The target was a YdhG-like domain-containing protein.

Target sequence: MALKTLDEFLGTIPQGDKRDRMVEVLDWVASTYPELELRIAWNQPMFTHHGTFIIGFSAASKHMAMAPERHTMIHFEDFMKSRGTDHGKMFARQPWAKPFDYELATAFTDYQLETKKDVTSFWMPKEG

Starting binder: MLLEIFDKVFEEFIKENPEAVEIMAKGMMSPEKYSDEVDEALEKYFPRFLERVKAEAKRRGLKPFTKKEIEQLDVNFFKELFAEADKVVKSLQ

The two are predicted to dock like this:
Amino acid sequence: MALKTLDEFLGTIPQGDKRDRMVEVLDWVASTYPELELRIAWNQPMFTHHGTFIIGFSAASKHMAMAPERHTMIHFEDFMKSRGTDHGKMFARQPWAKPFDYELATAFTDYQLETKKDVTSFWMPKEG
Amino acid sequence: MLLEIFDKVFEEFIKENPEAVEIMAKGMMSPEKYSDEVDEALEKYFPRFLERVKAEAKRRGLKPFTKKEIEQLDVNFFKELFAEADKVVKSLQ
Repeated sequence: MALKTLDEFLGTIPQGDKRDRMVEVLDWVASTYPELELRIAWNQPMFTHHGTFIIGFSAASKHMAMAPERHTMIHFEDFMKSRGTDHGKMFARQPWAKPFDYELATAFTDYQLETKKDVTSFWMPKEG
Repeated sequence: MLLEIFDKVFEEFIKENPEAVEIMAKGMMSPEKYSDEVDEALEKYFPRFLERVKAEAKRRGLKPFTKKEIEQLDVNFFKELFAEADKVVKSLQ
């Protein structure tokens, strides 16, 4: 199903604590970073800055996830390990049963904004 | 140099491993369903891709890659795989 609005995305999360948590996190990003624009792309809420992707979020049964980009995941690998963050190559998972890690979200978002300050494409361009 | 080698190897790699693009596209469309599978696939495919880049560089007489260069290859691999997957996603809409 192609999701076009935030309400459609939120509707895919069961009503209750999980949906409330996603709303709380998205509201936190918007209020903390008012320069970011929220949109739905690839069925996910994504925050952009002047057209470039900064950070996105998704929901699964046991966790939500935040996704910067690969270069940011590499940069914070040791930080995520030190905090016990369950992560893969592209996603930092935030179990619903644990408090959301706003410090990590801040680290991701700040680094994305700094490293992409001159980027005009949606994704970080290939270097070389 | 490195980017030329990257581009050559990447083009060959995705022709031989088209499912890497497919699983990335699935993860972009339904991360709640496929994120673990995407992570598993990426852990499998990047080392294979890297070995091919190293082999081509060695054939051309280049020195072994530094840690920073390997990280650049890693970042570039995911960027290009993401771009190919995005084409697939857009073709379905």

All structures and binding outcomes here were predicted from modelled complexes, not measured.

## Round 1

The binder received lysine in place of Asp74 and serine in place of Asn76. Asp74 had formed a salt bridge with target Arg70, and Asn76 a hydrogen bond to the backbone of target Glu127. The edits were predicted to weaken binding greatly. No reliable pose emerged, though repulsion between the lysine and Arg70 was a plausible cause.

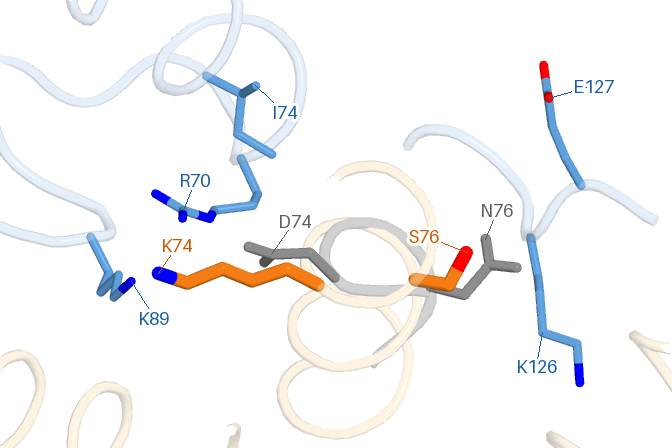
Lys74 and Ser76 (orange) overlaid on the earlier pose, with the old side chains gray and target Arg70, Lys126 and Glu127 blue. Here and below, any dashes link polar atoms that lie close in one sampled model; the description keeps to bonds found in a majority of the models.

## Round 2

Aspartate went in place of both Glu71, which touched target Ile74, and Ala83, which had no steady partner. Modelling suggested better binding, and this became the parent sequence. Asp71 stayed against Ile74, Asp83 grazed target Trp123, and binder Val75 reached target Arg70. These small changes did not clearly explain the gain.

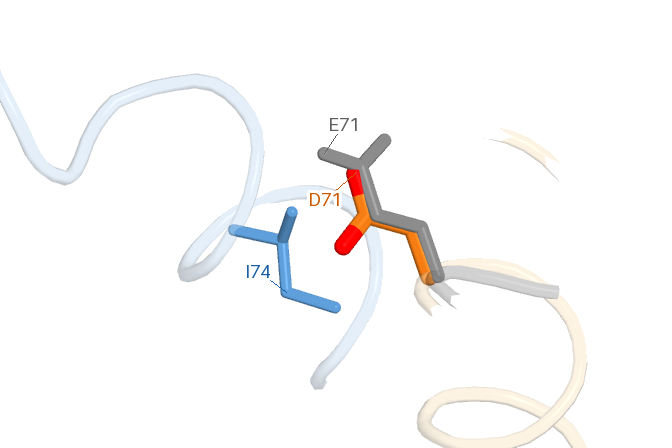
Aspartate in place of Glu71, beside target Ile74.

## Round 3

Isoleucine went in place of Glu43, which paired with target Lys89, and histidine in place of Asn76, which bonded to target Glu127. The variant was a weaker predicted binder than the parent sequence. Both side chains still touched the target, but the salt bridge and backbone hydrogen bond vanished, suggesting that contact alone was insufficient.

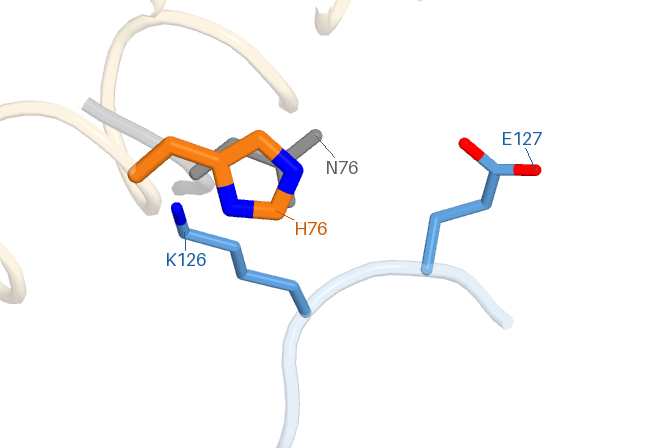
Histidine in place of Asn76, with target Lys126 and Glu127.

## Round 4

The edits were glutamate in place of Ser35, which lay against target Phe91, and tryptophan in place of Lys79, which met target Trp123. The variant was predicted to associate far less readily. It could not be placed reliably on the target, perhaps because one or both larger side chains crowded the interface.

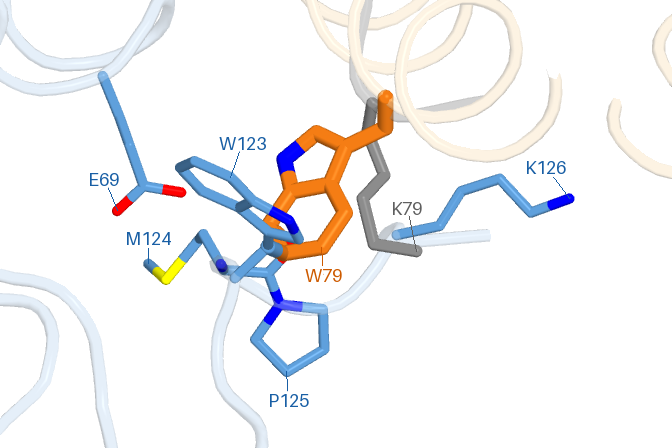
Tryptophan in place of Lys79, with target Trp123, Met124 and Pro125.

## Round 5

Glutamate went in place of Asp39 and proline in place of Glu43, whose salt-bridge partners were target Arg93 and Lys89, respectively. The variant was computed to bind about as well as the parent sequence, which was retained. Both bridges disappeared, but Glu39 added hydrogen bonds to the target backbone at Met90 and Phe91, possibly compensating.

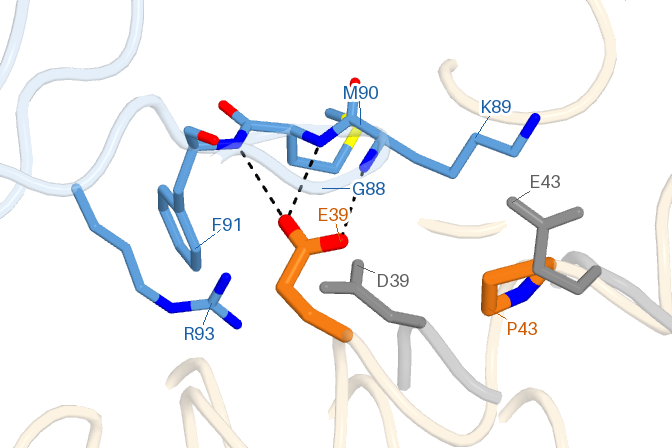
Glutamate in place of Asp39 and proline in place of Glu43, with target Lys89, Phe91 and Arg93.

## Round 6

Leucine went in place of Asp71, beside target Ile74, and tryptophan in place of Phe78, which rested against target Arg70, Lys89 and Met90. The edits weakened predicted binding. Both positions kept their partners, so the contacts left the loss unexplained.

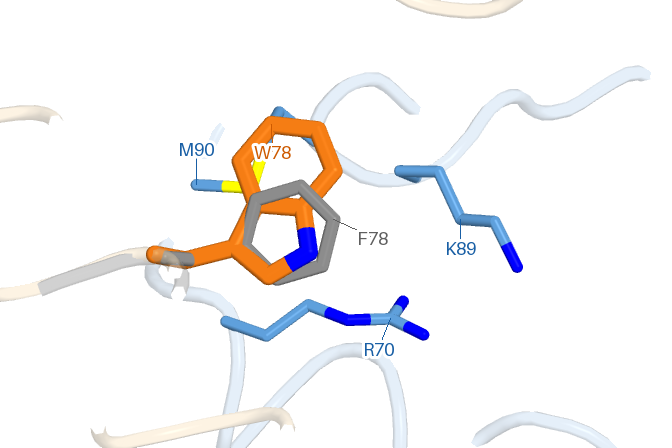
Tryptophan in place of Phe78, with target Arg70, Lys89 and Met90.

## Round 7

The binder took arginine in place of Met29, which contacted target Trp42 and Asn43, and aspartate in place of Asn76, the partner of target Glu127. Modelling pointed to poorer binding. Arg29 left Trp42, and Asp76 lost the backbone bond, probably because aspartate lacks asparagine's hydrogen-bond donor.

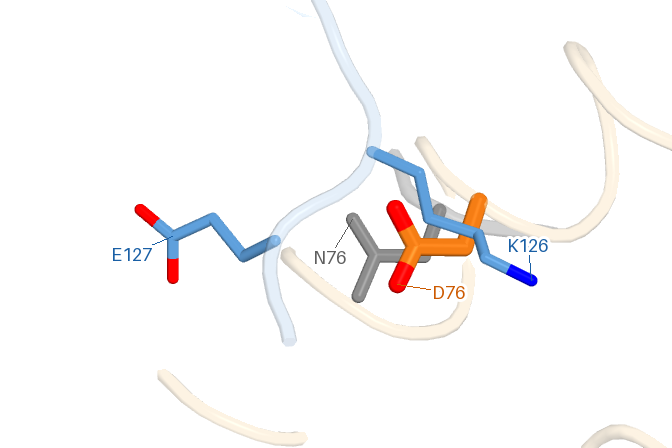
Aspartate in place of Asn76, with target Lys126 and Glu127.

## Round 8

Phenylalanine went in place of Glu32, a loop residue touching target Ala60, and asparagine in place of Lys79, beside target Trp123. This variant was a stronger predicted binder and became the parent sequence. The pose shifted: Phe32 lay along target Ala59, Ala60 and Ser61, while Asn79 bonded to the backbone of target Met124. Either edit could have helped.

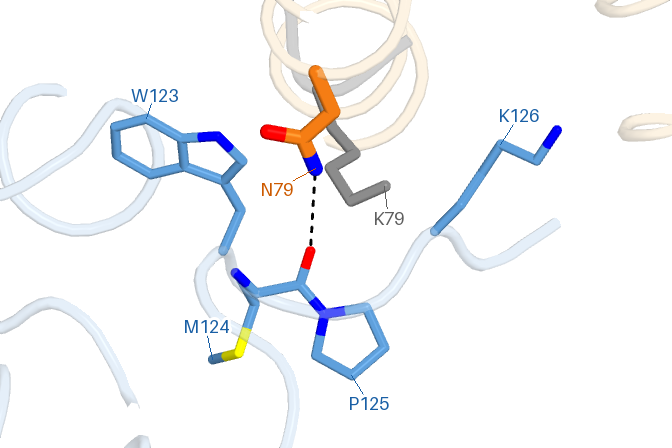
Asparagine in place of Lys79, with target Trp123 and Met124.

## Round 9

Lysine went in place of Leu3, which lay along the target's Lys126–Gly128 tail, and tyrosine in place of Leu42, which touched target Lys89 and Met90. The variant was expected to associate far less readily. Lys3 only brushed Gly128, Tyr42 lost Met90, and binder Asp7 lost its salt bridge to Lys126. A positive charge near that target lysine may have dislodged the tail.

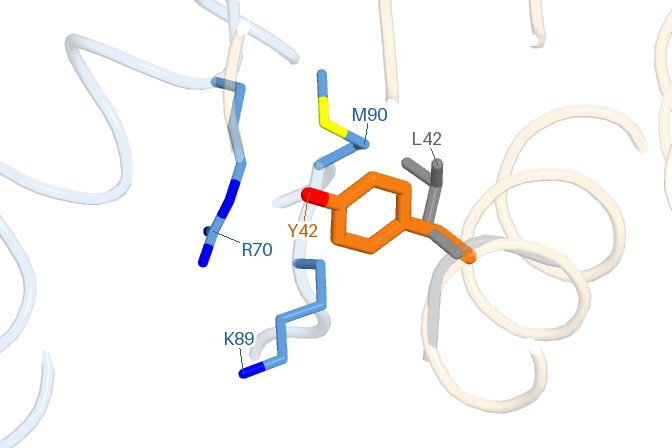
Tyrosine in place of Leu42, with target Lys89 and Met90.

## Round 10

The edits were tyrosine in place of Phe32, along target Ala59–Ser61, and asparagine in place of Asp74, which now paired with target Arg70 and Lys89. The result was a weaker modelled binder. Tyr32 made only glancing contact, and neutral Asn74 formed neither salt bridge, a likely cost beside two basic residues.

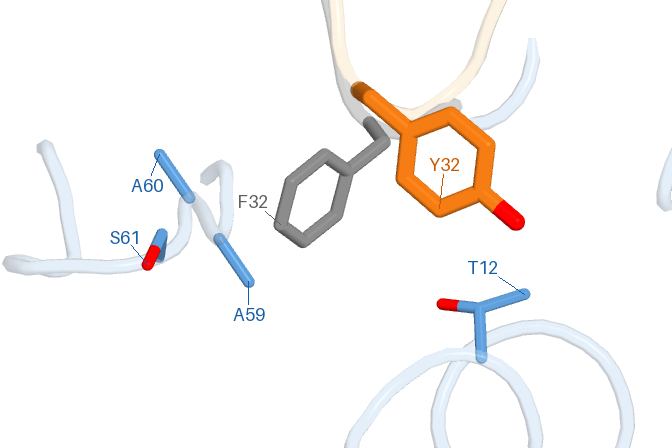
Tyrosine in place of Phe32, with target Thr12 and Ala59.

## Round 11

Methionine went in place of Leu3, on the target's tail, and isoleucine in place of Phe32, along target Ala59–Ser61. The edits sharply weakened predicted binding. Met3 kept the tail contacts, but Ile32 scarcely reached Ala59, and binder Met28 lost its backbone bond to target Asn43. The contacts did not account for so large a drop.

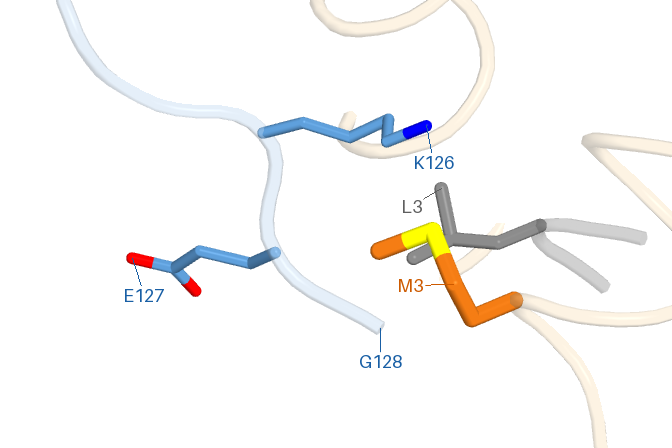
Methionine in place of Leu3, with target Lys126, Glu127 and Gly128.

## Round 12

The binder took aspartate in place of Leu3, on the target's tail, and lysine in place of Met28, which contacted target Trp42 and Asn43. Modelling suggested much poorer binding. Asp3 hardly met the tail, and Lys28 kept Trp42 but lost the Asn43 backbone bond. Charged side chains probably substituted poorly for nonpolar packing.

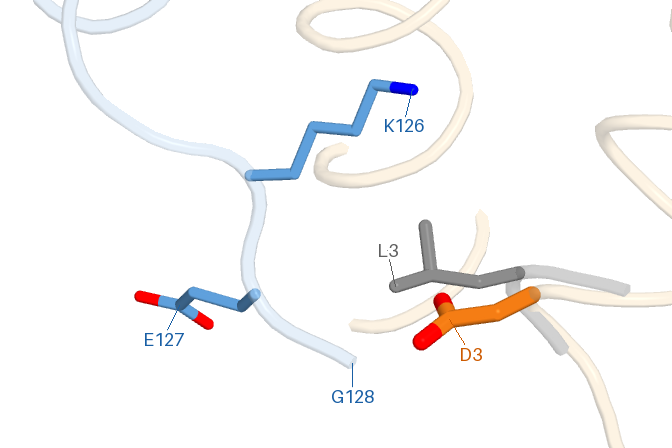
Aspartate in place of Leu3, with target Lys126, Glu127 and Gly128.

## Round 13

Phenylalanine went in place of Tyr34, which sat against target Gln44, Met46 and Phe91, and lysine returned in place of Asn79, which bonded to target Met124. The variant was a stronger predicted binder and became the parent sequence. Phe34 additionally reached target Trp42, while Lys79 traded the hydrogen bond for contact with target Pro125. Removing the hydroxyl may have suited the ring's largely nonpolar surroundings, though neither edit was tested alone.

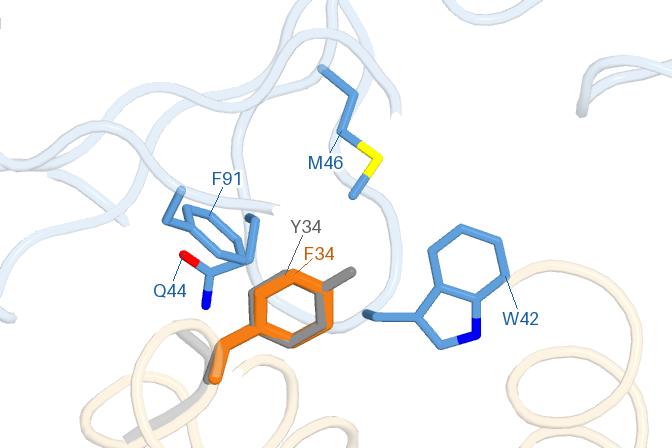
Phenylalanine in place of Tyr34, with target Trp42, Gln44, Met46 and Phe91.

## Round 14

Threonine went in place of both Ser35, against target Phe91, and Asp86, which hydrogen-bonded to target Trp42. The variant was predicted to associate less readily. Thr35 gained a hydrogen bond to target Ser58, but Thr86 merely skimmed Trp42. Losing the bond to that indole may have outweighed the gain.

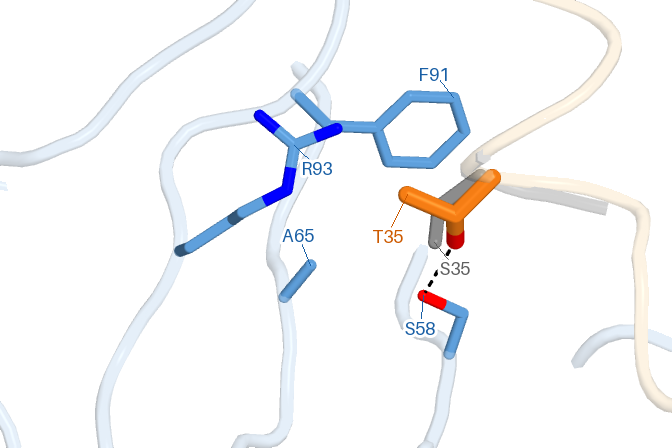
Threonine in place of Ser35, with target Ser58 and Phe91.

## Round 15

The edits were tyrosine in place of Leu3, which touched target Lys126, and arginine in place of Phe46, which touched target Lys89. This gave a weaker computed binder. Tyr3 moved to target Gly128, and Arg46 sat near target Arg70 and Lys89. Repulsion probably explained why Lys89 parted from binder Glu43 and lost its bridge to binder Asp74.

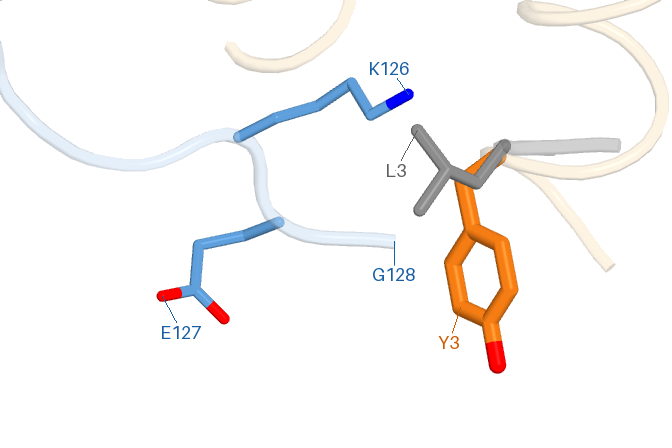
Tyrosine in place of Leu3, with target Lys126 and Gly128.

## Round 16

Methionine went in place of Val75, against target Arg70 and His71, and tryptophan in place of Asp86, the partner of target Trp42. The edits were predicted to weaken binding. Both positions kept their neighbours, but the hydrogen bond to Trp42 disappeared, again suggesting that it mattered.

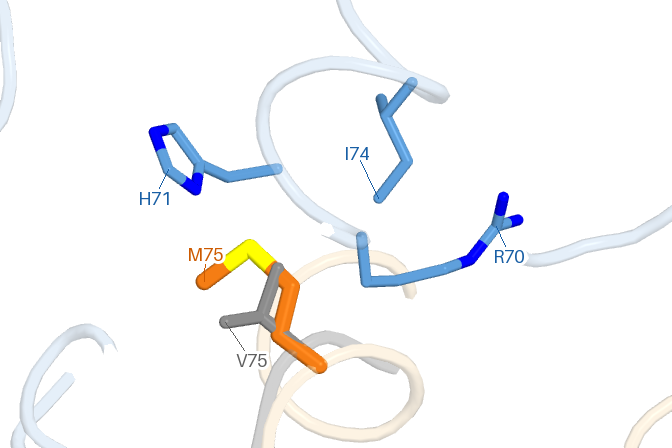
Methionine in place of Val75, with target Arg70 and His71.

## Round 17

The binder received lysine in place of Glu43, which bonded to the backbone of target Lys89, and threonine in place of Asp74, which bridged target Arg70 and Lys89. Modelling indicated poorer binding. Lys43 made little contact and Thr74 formed no salt bridges, consistent with this basic patch preferring acidic partners.

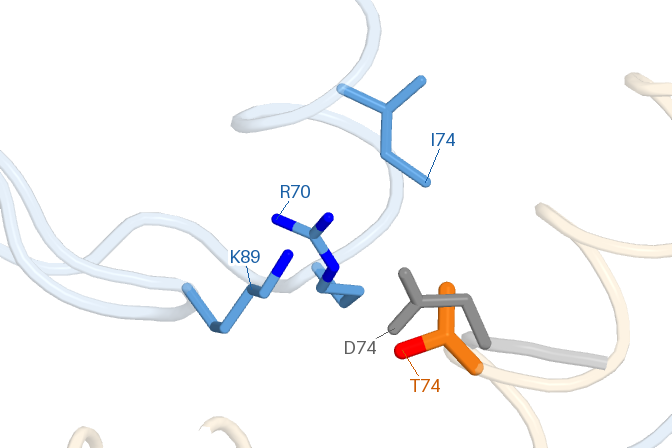
Threonine in place of Asp74, with target Arg70, Ile74 and Lys89.

## Round 18

Isoleucine went in place of Met28, which contacted target Trp42 and Asn43, and glutamate in place of Phe32, now against target Thr12. Predicted binding was about the same, and the parent sequence was kept. Ile28 preserved both contacts, while Glu32 only grazed target Ala59 and Ala60, suggesting that the ring at position 32 was dispensable here.

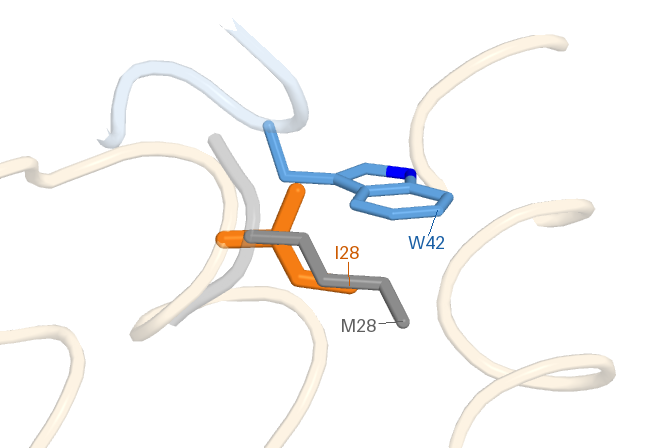
Isoleucine in place of Met28, beside target Trp42.

## Round 19

Glycine went in place of Asp7 and methionine in place of Glu80, replacing two salt-bridge partners of target Lys126. The variant was a weaker predicted binder. Gly7 made no lasting contact, and Met80 touched Lys126 without balancing its charge, probably loosening the hold on the tail.

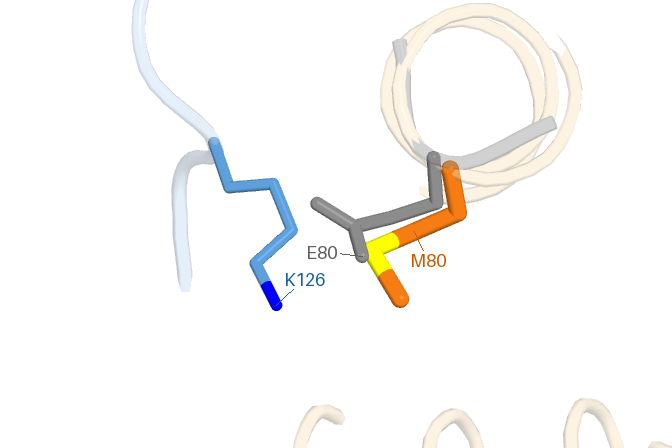
Methionine in place of Glu80, beside target Lys126.

## The resulting design

The best design came from round 13 and was predicted to bind far better than the starting binder. It carried phenylalanine in place of both Glu32 and Tyr34, and aspartate in place of both Glu71 and Ala83.

Final binder: MLLEIFDKVFEEFIKENPEAVEIMAKGMMSPFKFSDEVDEALEKYFPRFLERVKAEAKRRGLKPFTKKEIDQLDVNFFKELFDEADKVVKSLQ

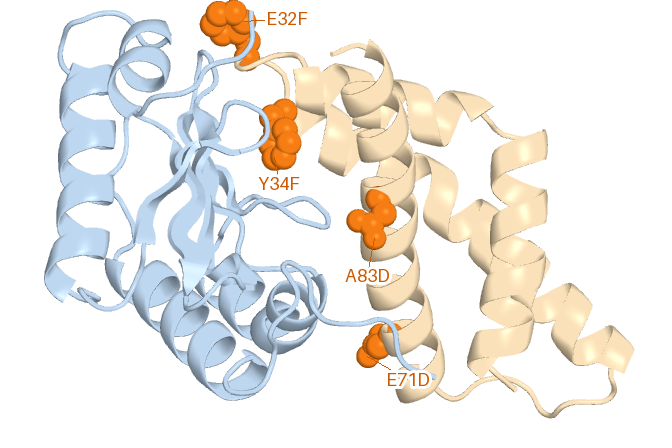
The final complex, with the target pale blue, the binder pale orange and side chains that differ from the start as orange spheres.

Because edits came in pairs, preferences at single positions remained inferences. The predictions favored acidic binder residues facing the target's basic ones: Asp74 for Arg70 and Lys89, and Asp7 and Glu80 for Lys126. They also favored binder Asn76 as a hydrogen-bond donor to the backbone of target Glu127, and binder Asp86 as an acceptor for target Trp42.

For nonpolar packing, they favored binder Leu3 on the target's tail, Phe34 among target Trp42, Met46 and Phe91, and Leu42, Phe46 and Phe78 around target Lys89 and Met90. The binder tolerated methionine or isoleucine at 28 and either acid at 39. The models disfavored variants that replaced Leu3, put positive charge at 43, 46 or 74, or introduced tryptophan at 78, 79 or 86.